The nanobody in this study covers a surface of β-strands and adjoining loops, mixing hydrophobic and charged side chains, on a polymer-forming cytoskeletal protein from Planctomycetota.

Target: MAENSGGNTVIGSDASFKGEITFEGAMRVDGKFEGKIHSKGKLSLGRTAEIQAEVNAAHVTIEGGFRGQVSAQDRVEIAATARVQGDIRSTKLVVAEGATLVGNVNVSPDALKGSAPVNPQQPRPPEPPRR

Starting nanobody: QVQLQESGGGVVGPGGSLRLACAFSGRTSSILLAAWFRQTPGEERDFVAAINWNNGGTSYGDFVEGRFTITRDNAKNTVNLQMNFLKPEDTADYYCAAFVLSSRGTLEIYWGQGTQVTVSS

Predicted structure:
Amino acid sequence: MAENSGGNTVIGSDASFKGEITFEGAMRVDGKFEGKIHSKGKLSLGRTAEIQAEVNAAHVTIEGGFRGQVSAQDRVEIAATARVQGDIRSTKLVVAEGATLVGNVNVSPDALKGSAPVNPQQPRPPEPPRR
Amino acid sequence: QVQLQESGGGVVGPGGSLRLACAFSGRTSSILLAAWFRQTPGEERDFVAAINWNNGGTSYGDFVEGRFTITRDNAKNTVNLQMNFLKPEDTADYYCAAFVLSSRGTLEIYWGQGTQVTVSS
Repeated sequence: MAENSGGNTVIGSDASFKGEITFEGAMRVDGKFEGKIHSKGKLSLGRTAEIQAEVNAAHVTIEGGFRGQVSAQDRVEIAATARVQGDIRSTKLVVAEGATLVGNVNVSPDALKGSAPVNPQQPRPPEPPRR
Repeated sequence: QVQLQESGGGVVGPGGSLRLACAFSGRTSSILLAAWFRQTPGEERDFVAAINWNNGGTSYGDFVEGRFTITRDNAKNTVNLQMNFLKPEDTADYYCAAFVLSSRGTLEIYWGQGTQVTVSS
């Protein structure tokens, strides 16, 4: 039994929204959103979320409906309840049994890393595993 | 909690102007985005305008194209929607919304009660 609170209600499932949210740290979305989401942190889309967006984050977990593009620096996790349609780019992808995922997937250790030459005078970016 | 109160609605003739305001109270420091939506009876809600709280970037629904301007006043915790060149099809209930990052890290959306704009022809 879910319930409506007066202060946290998404109105209209068909609203065309072109807004942009930027956040740091972690954020969870349980409602409807359309637009762009940018972060260097963690985004979680809950089971009741219905998202149509271009998402850029470090870590994305999807439990609900998603349509659009995801670029996650560290990983994308797609839970068993998720319904995903679109493009995913990440260094890691975890898909639980039962999830729906339709679209293009680009997953590699270098998916989001620039192809710059190593600069001996600067601190290196996080290096590939040396071991 | 964030509370929102719209004002500025009313009746205006075609080509006229109105300025809507949305006053925020409560825990406003966690707002990520403020927006305006509109709804006409029997139709679905349309996105009007949004302003990103972090960088001030704005976006507008396609039907707005240059007629409306969203701005914010950080000192007063308000967001305004200047509406110019109003047309009969702009008649609707206008709602402000705040997208808020709660202390638990959940995106919460708070809505105002709405303010009616009527453009009579």

Every structure and effect here is computed, and none comes from a binding experiment. Numbering is sequential along each chain, not by an antibody scheme. Mutations are always in the nanobody, and each round is compared with the parent, the best design so far.

Round 1. In CDR2, S59 hydrogen-bonds to the backbone of target K18, while L101 in CDR3 lies against target M27. What does S59Y/L101H do?

Prediction: The pair is advantageous and becomes the parent. Y59 spans target K18, G19 and E20, hydrogen-bonding to E20. H101 keeps M27, adds F23 and bonds to the A26 backbone, though the nanobody's N52 loses its bond to target T22. Both rings plausibly help by combining packing with a polar group.

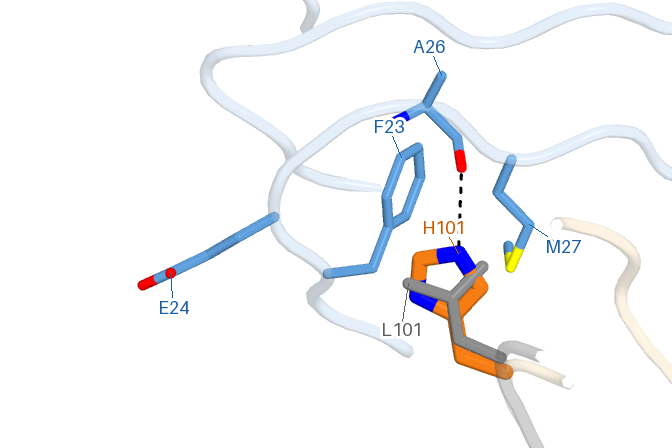
L101H by target F23, E24, A26 and M27, with the old side chain gray, the new one orange and the target blue. Here and below, any dashes link polar atoms that lie close in one sampled model; the text counts only contacts that most of the models share.

Round 2. G57 in CDR2 has no stable contact, and F99 in CDR3 rests on target F17. How does G57S/F99L fare?

Prediction: It is strongly favored and carried forward. L99 touches target F17 and F33, and S57 grazes E20. The nanobody shifts, bringing its A35 onto target F17 and its F37 onto A15 and S16, while its Y59 leaves E20. The smaller leucine may allow better seating, though neither mutation is tested alone.

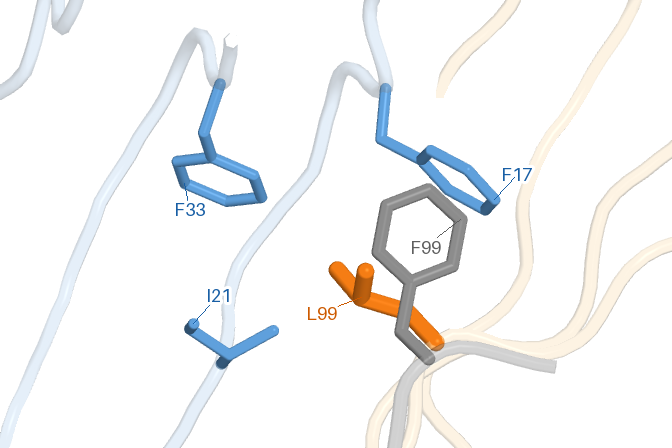
F99L among target F17, I21 and F33.

Round 3. N52 in CDR2 hydrogen-bonds to the backbone of target E20, and Y59 covers target K18 and G19. What about N52R/Y59F?

Prediction: This is very damaging, and no reliable binding mode emerges. Arginine may be too long to reproduce asparagine's backbone bond, but the missing tyrosine hydroxyl could also matter.

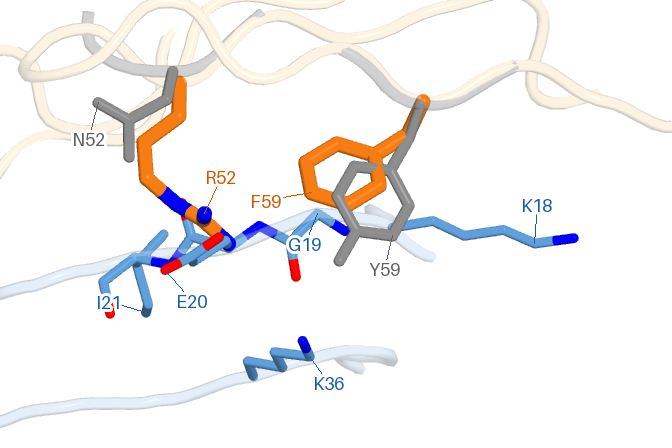
N52R/Y59F, overlaid on the parent's pose, near target K18, G19, E20, I21 and K36.

Round 4. In CDR3, G105 pairs backbone to backbone with target R28, and I109 contacts target F17. What follows from G105N/I109S?

Prediction: The variant is expected to bind more tightly and becomes the parent. N105 keeps the R28 pairing and adds target A26. S109 still touches F17, pairs with the backbone of target T9 and V10, and hydrogen-bonds further to the V10 backbone. The nanobody's N55 also gains a bond to target E20. A small polar side chain at 109 may let the main chains approach.

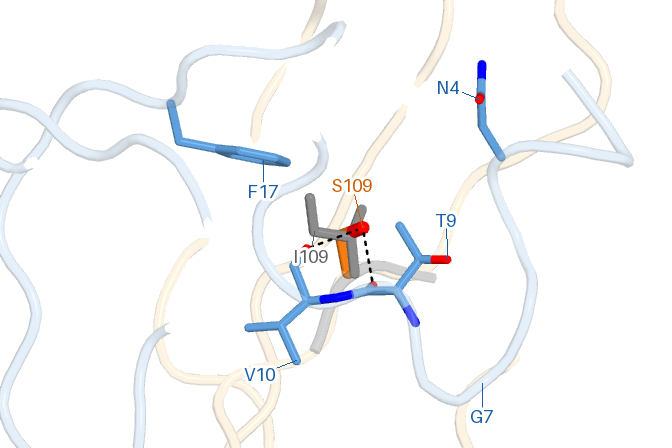
I109S beside target N4, G7, T9, V10 and F17.

Round 5. L33 in CDR1 lies on target G19 and I21, and L99 on target F17 and F33. Does the shape change in L33V/L99I matter?

Prediction: The calculation strongly disfavors it. V33 only brushes target E20 and I21, I99 loses F33, and the nanobody's S109 loses its backbone pairing with target V10. These β-branched side chains probably lack leucine's reach.

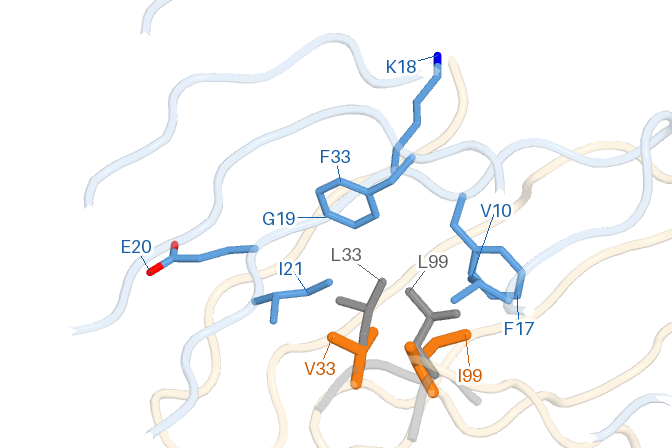
L33V/L99I with target V10, F17, K18, G19, E20, I21 and F33.

Round 6. A50 in CDR2 grazes target K18, and R104 in CDR3 has no lasting contact. What is the effect of A50D/R104K?

Prediction: It is harmful. D50 only skims target K18 and G19, forming no salt bridge, and K104 stays free. The pose moves, pulling the nanobody's L32 off target F23 and M27. An unpaired charge at the interface may be the cost.

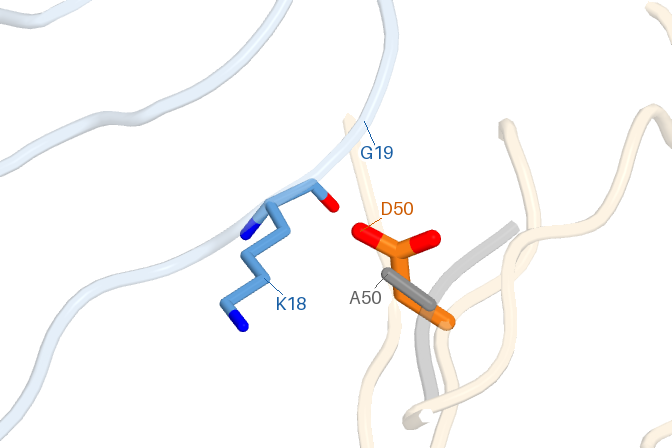
A50D next to target K18 and G19.

Round 7. In CDR1, L32 contacts target I21, F23 and M27, and L33 contacts target G19 and I21. How does L32F/L33S compare?

Prediction: It is highly damaging, leaving the placement uncertain. Phenylalanine could crowd the hydrophobic patch, while serine would give up nonpolar packing.

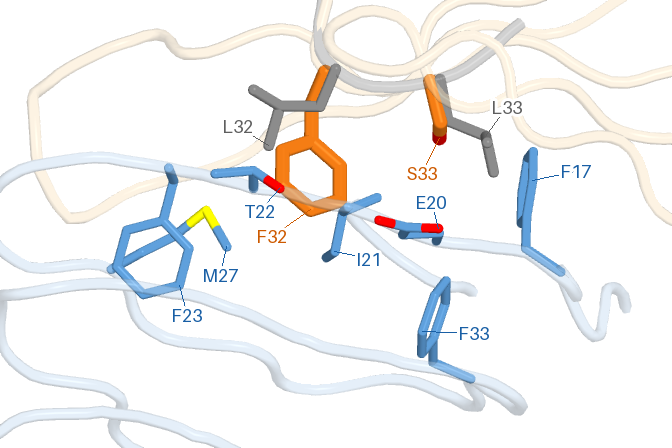
L32F/L33S, overlaid on the parent's pose, with target F17, E20, I21, T22, F23, M27 and F33.

Round 8. In CDR3, T106 lightly touches target M27 and R28, and Y110 grazes target G7. What comes of T106V/Y110K?

Prediction: Much weaker binding is expected. V106 keeps the same light contacts, and K110 brushes target N8. Elsewhere, the nanobody's N55 and S57 lose hydrogen bonds to target E20, and its H101 leaves F23. The local contacts do not explain so large an effect.

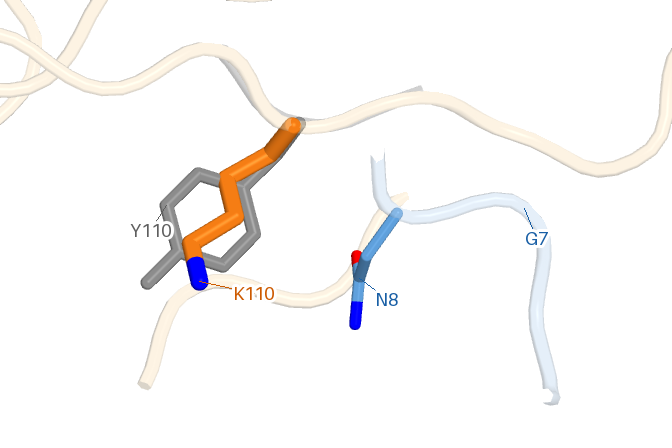
Y110K near target G7 and N8.

Round 9. L33 sits on target G19 and I21, and Y59 on target K18, G19 and G35. What happens with L33R/Y59T?

Prediction: The pair is strongly disfavored, with no dependable pose. Arginine would put a charge against nonpolar surface, and threonine would cover less than tyrosine.

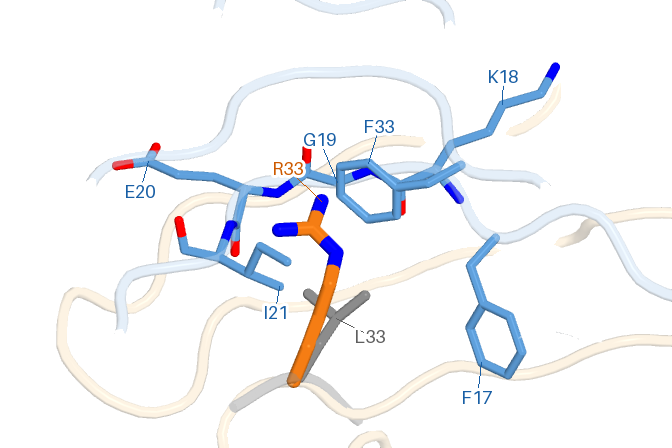
L33R, overlaid on the parent's pose, with target F17, K18, G19, E20, I21 and F33.

Round 10. N52 bonds to the backbone of target E20, while H101 contacts target F23 and M27 and bonds to the A26 backbone. Where does N52E/H101S lead?

Prediction: It is very harmful, and the complex cannot be placed with confidence. Glutamate cannot donate a hydrogen bond and may repel target E20, while serine lacks histidine's packing surface.

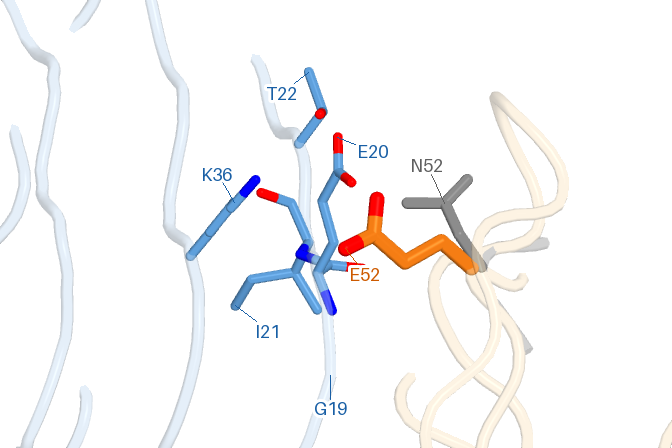
N52E, overlaid on the parent's pose, near target G19, E20, I21, T22 and K36.

Round 11. L32 lies against target I21, F23 and M27, and Y110 skims target G7. What does L32I/Y110S bring?

Prediction: Modelled binding is far weaker. I32 retains only I21, S110 has no stable contact, and the nanobody's N55 and S57 again release target E20. Isoleucine may fit poorly, but round 8 shows the same E20 losses, so Y110 may have an indirect role.

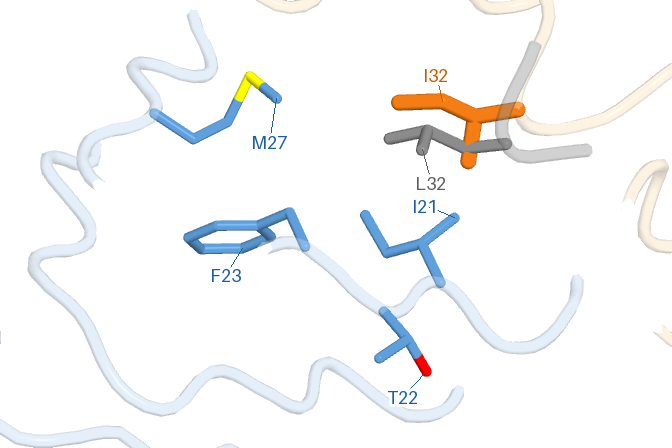
L32I with target I21, T22, F23 and M27.

Round 12. At the base of CDR3, A97 touches target F17, and L99 touches target F17 and F33. How is A97Y/L99F received?

Prediction: The calculation disfavors it heavily and finds no trustworthy pose. The starting design accommodates F99, so tyrosine at 97, or the two rings together, may overfill the space around target F17.

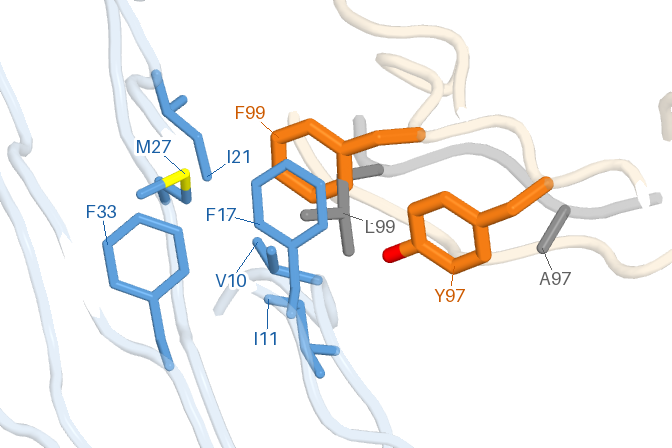
A97Y/L99F among target V10, I11, F17, I21, M27 and F33.

Round 13. L32 covers target I21, F23 and M27, and Y59 covers target K18, G19 and G35. What of L32S/Y59R?

Prediction: The change is severely damaging, with no well-defined complex. Serine would abandon hydrophobic packing, and arginine could be repelled by target K18.

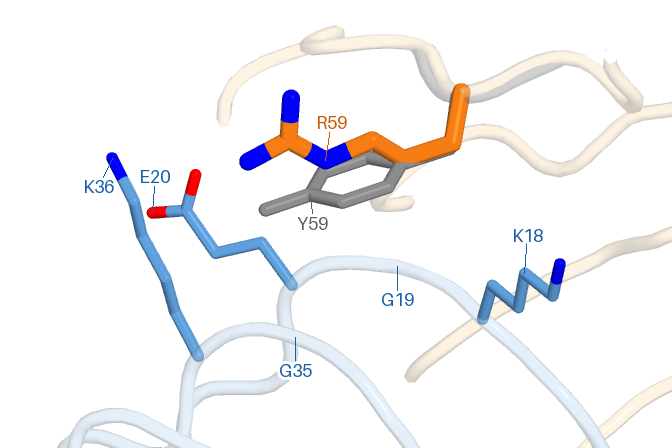
Y59R, overlaid on the parent's pose, near target K18, G19, E20, G35 and K36.

Round 14. N52 holds the backbone of target E20, and L99 meets target F17 and F33. How does N52R/L99S do?

Prediction: It is strongly disfavored, and the pose is unreliable. Arginine at 52 recurs from round 3, again with a partner, and serine at 99 would probably leave the target's aromatic rings poorly covered.

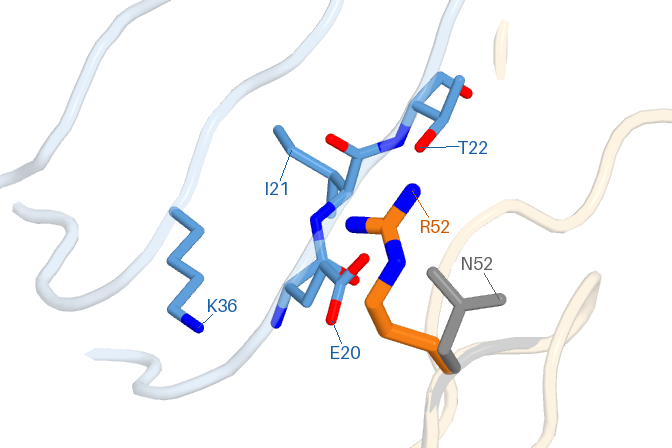
N52R, overlaid on the parent's pose, near target E20, I21, T22 and K36.

Round 15. N52 bonds to the backbone of target E20, and T106 brushes target M27 and R28. What results from N52V/T106S?

Prediction: This is very harmful, yielding no convincing arrangement. Valine's side chain cannot hydrogen-bond, a likelier cause than the modest change at 106.

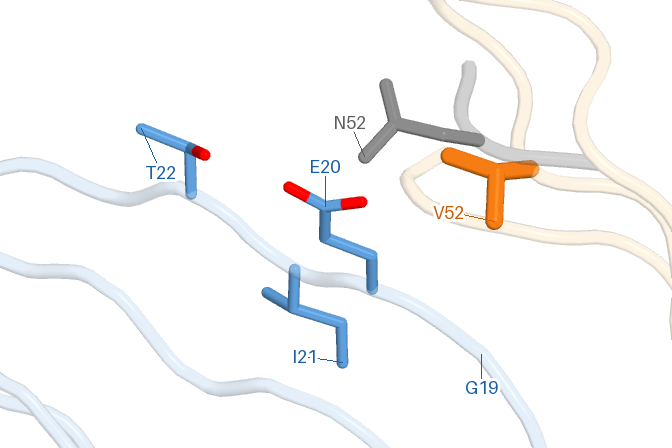
N52V with target G19, E20, I21 and T22.

The best design comes from round 4 and carries G57S/S59Y/F99L/L101H/G105N/I109S. It is predicted to bind much more tightly than the start, with a confidently modelled interface.

Final nanobody: QVQLQESGGGVVGPGGSLRLACAFSGRTSSILLAAWFRQTPGEERDFVAAINWNNGSTYYGDFVEGRFTITRDNAKNTVNLQMNFLKPEDTADYYCAALVHSSRNTLESYWGQGTQVTVSS

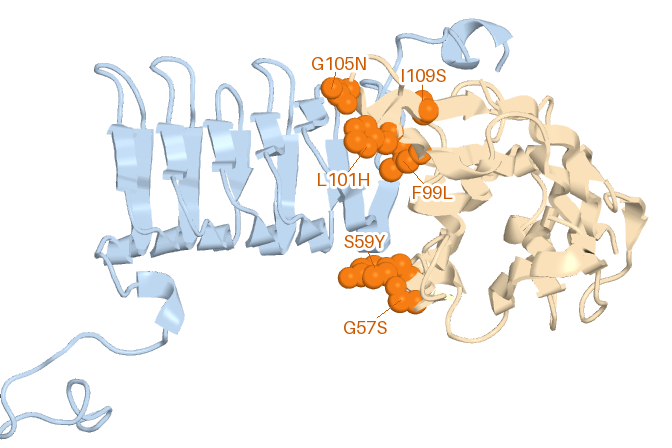
The final complex, with the target pale blue, the nanobody pale orange and the changed side chains as orange spheres.

What does this target want? With every mutation made in a pair, individual preferences remain inferences. The predictions favor leucines at nanobody positions 32, 33 and 99 against the hydrophobic surface of target F17, I21, F23, M27 and F33, with small A35 and A97 and aromatic F37 and W111 around target F17. They favor Y59 over target K18 and G19, H101 by target F23 and M27, and neutral polar N52, N55 and S57 at target E20. In CDR3, N105 and L107 pair with the backbone of target R28, and a small S109 with T9 and V10.

The predictions argue against β-branched or polar substitutes for the three leucines, extra bulk at 32 or 97, charges at 33, 50, 52 or 59, and replacing N52 or even the lightly touching Y110.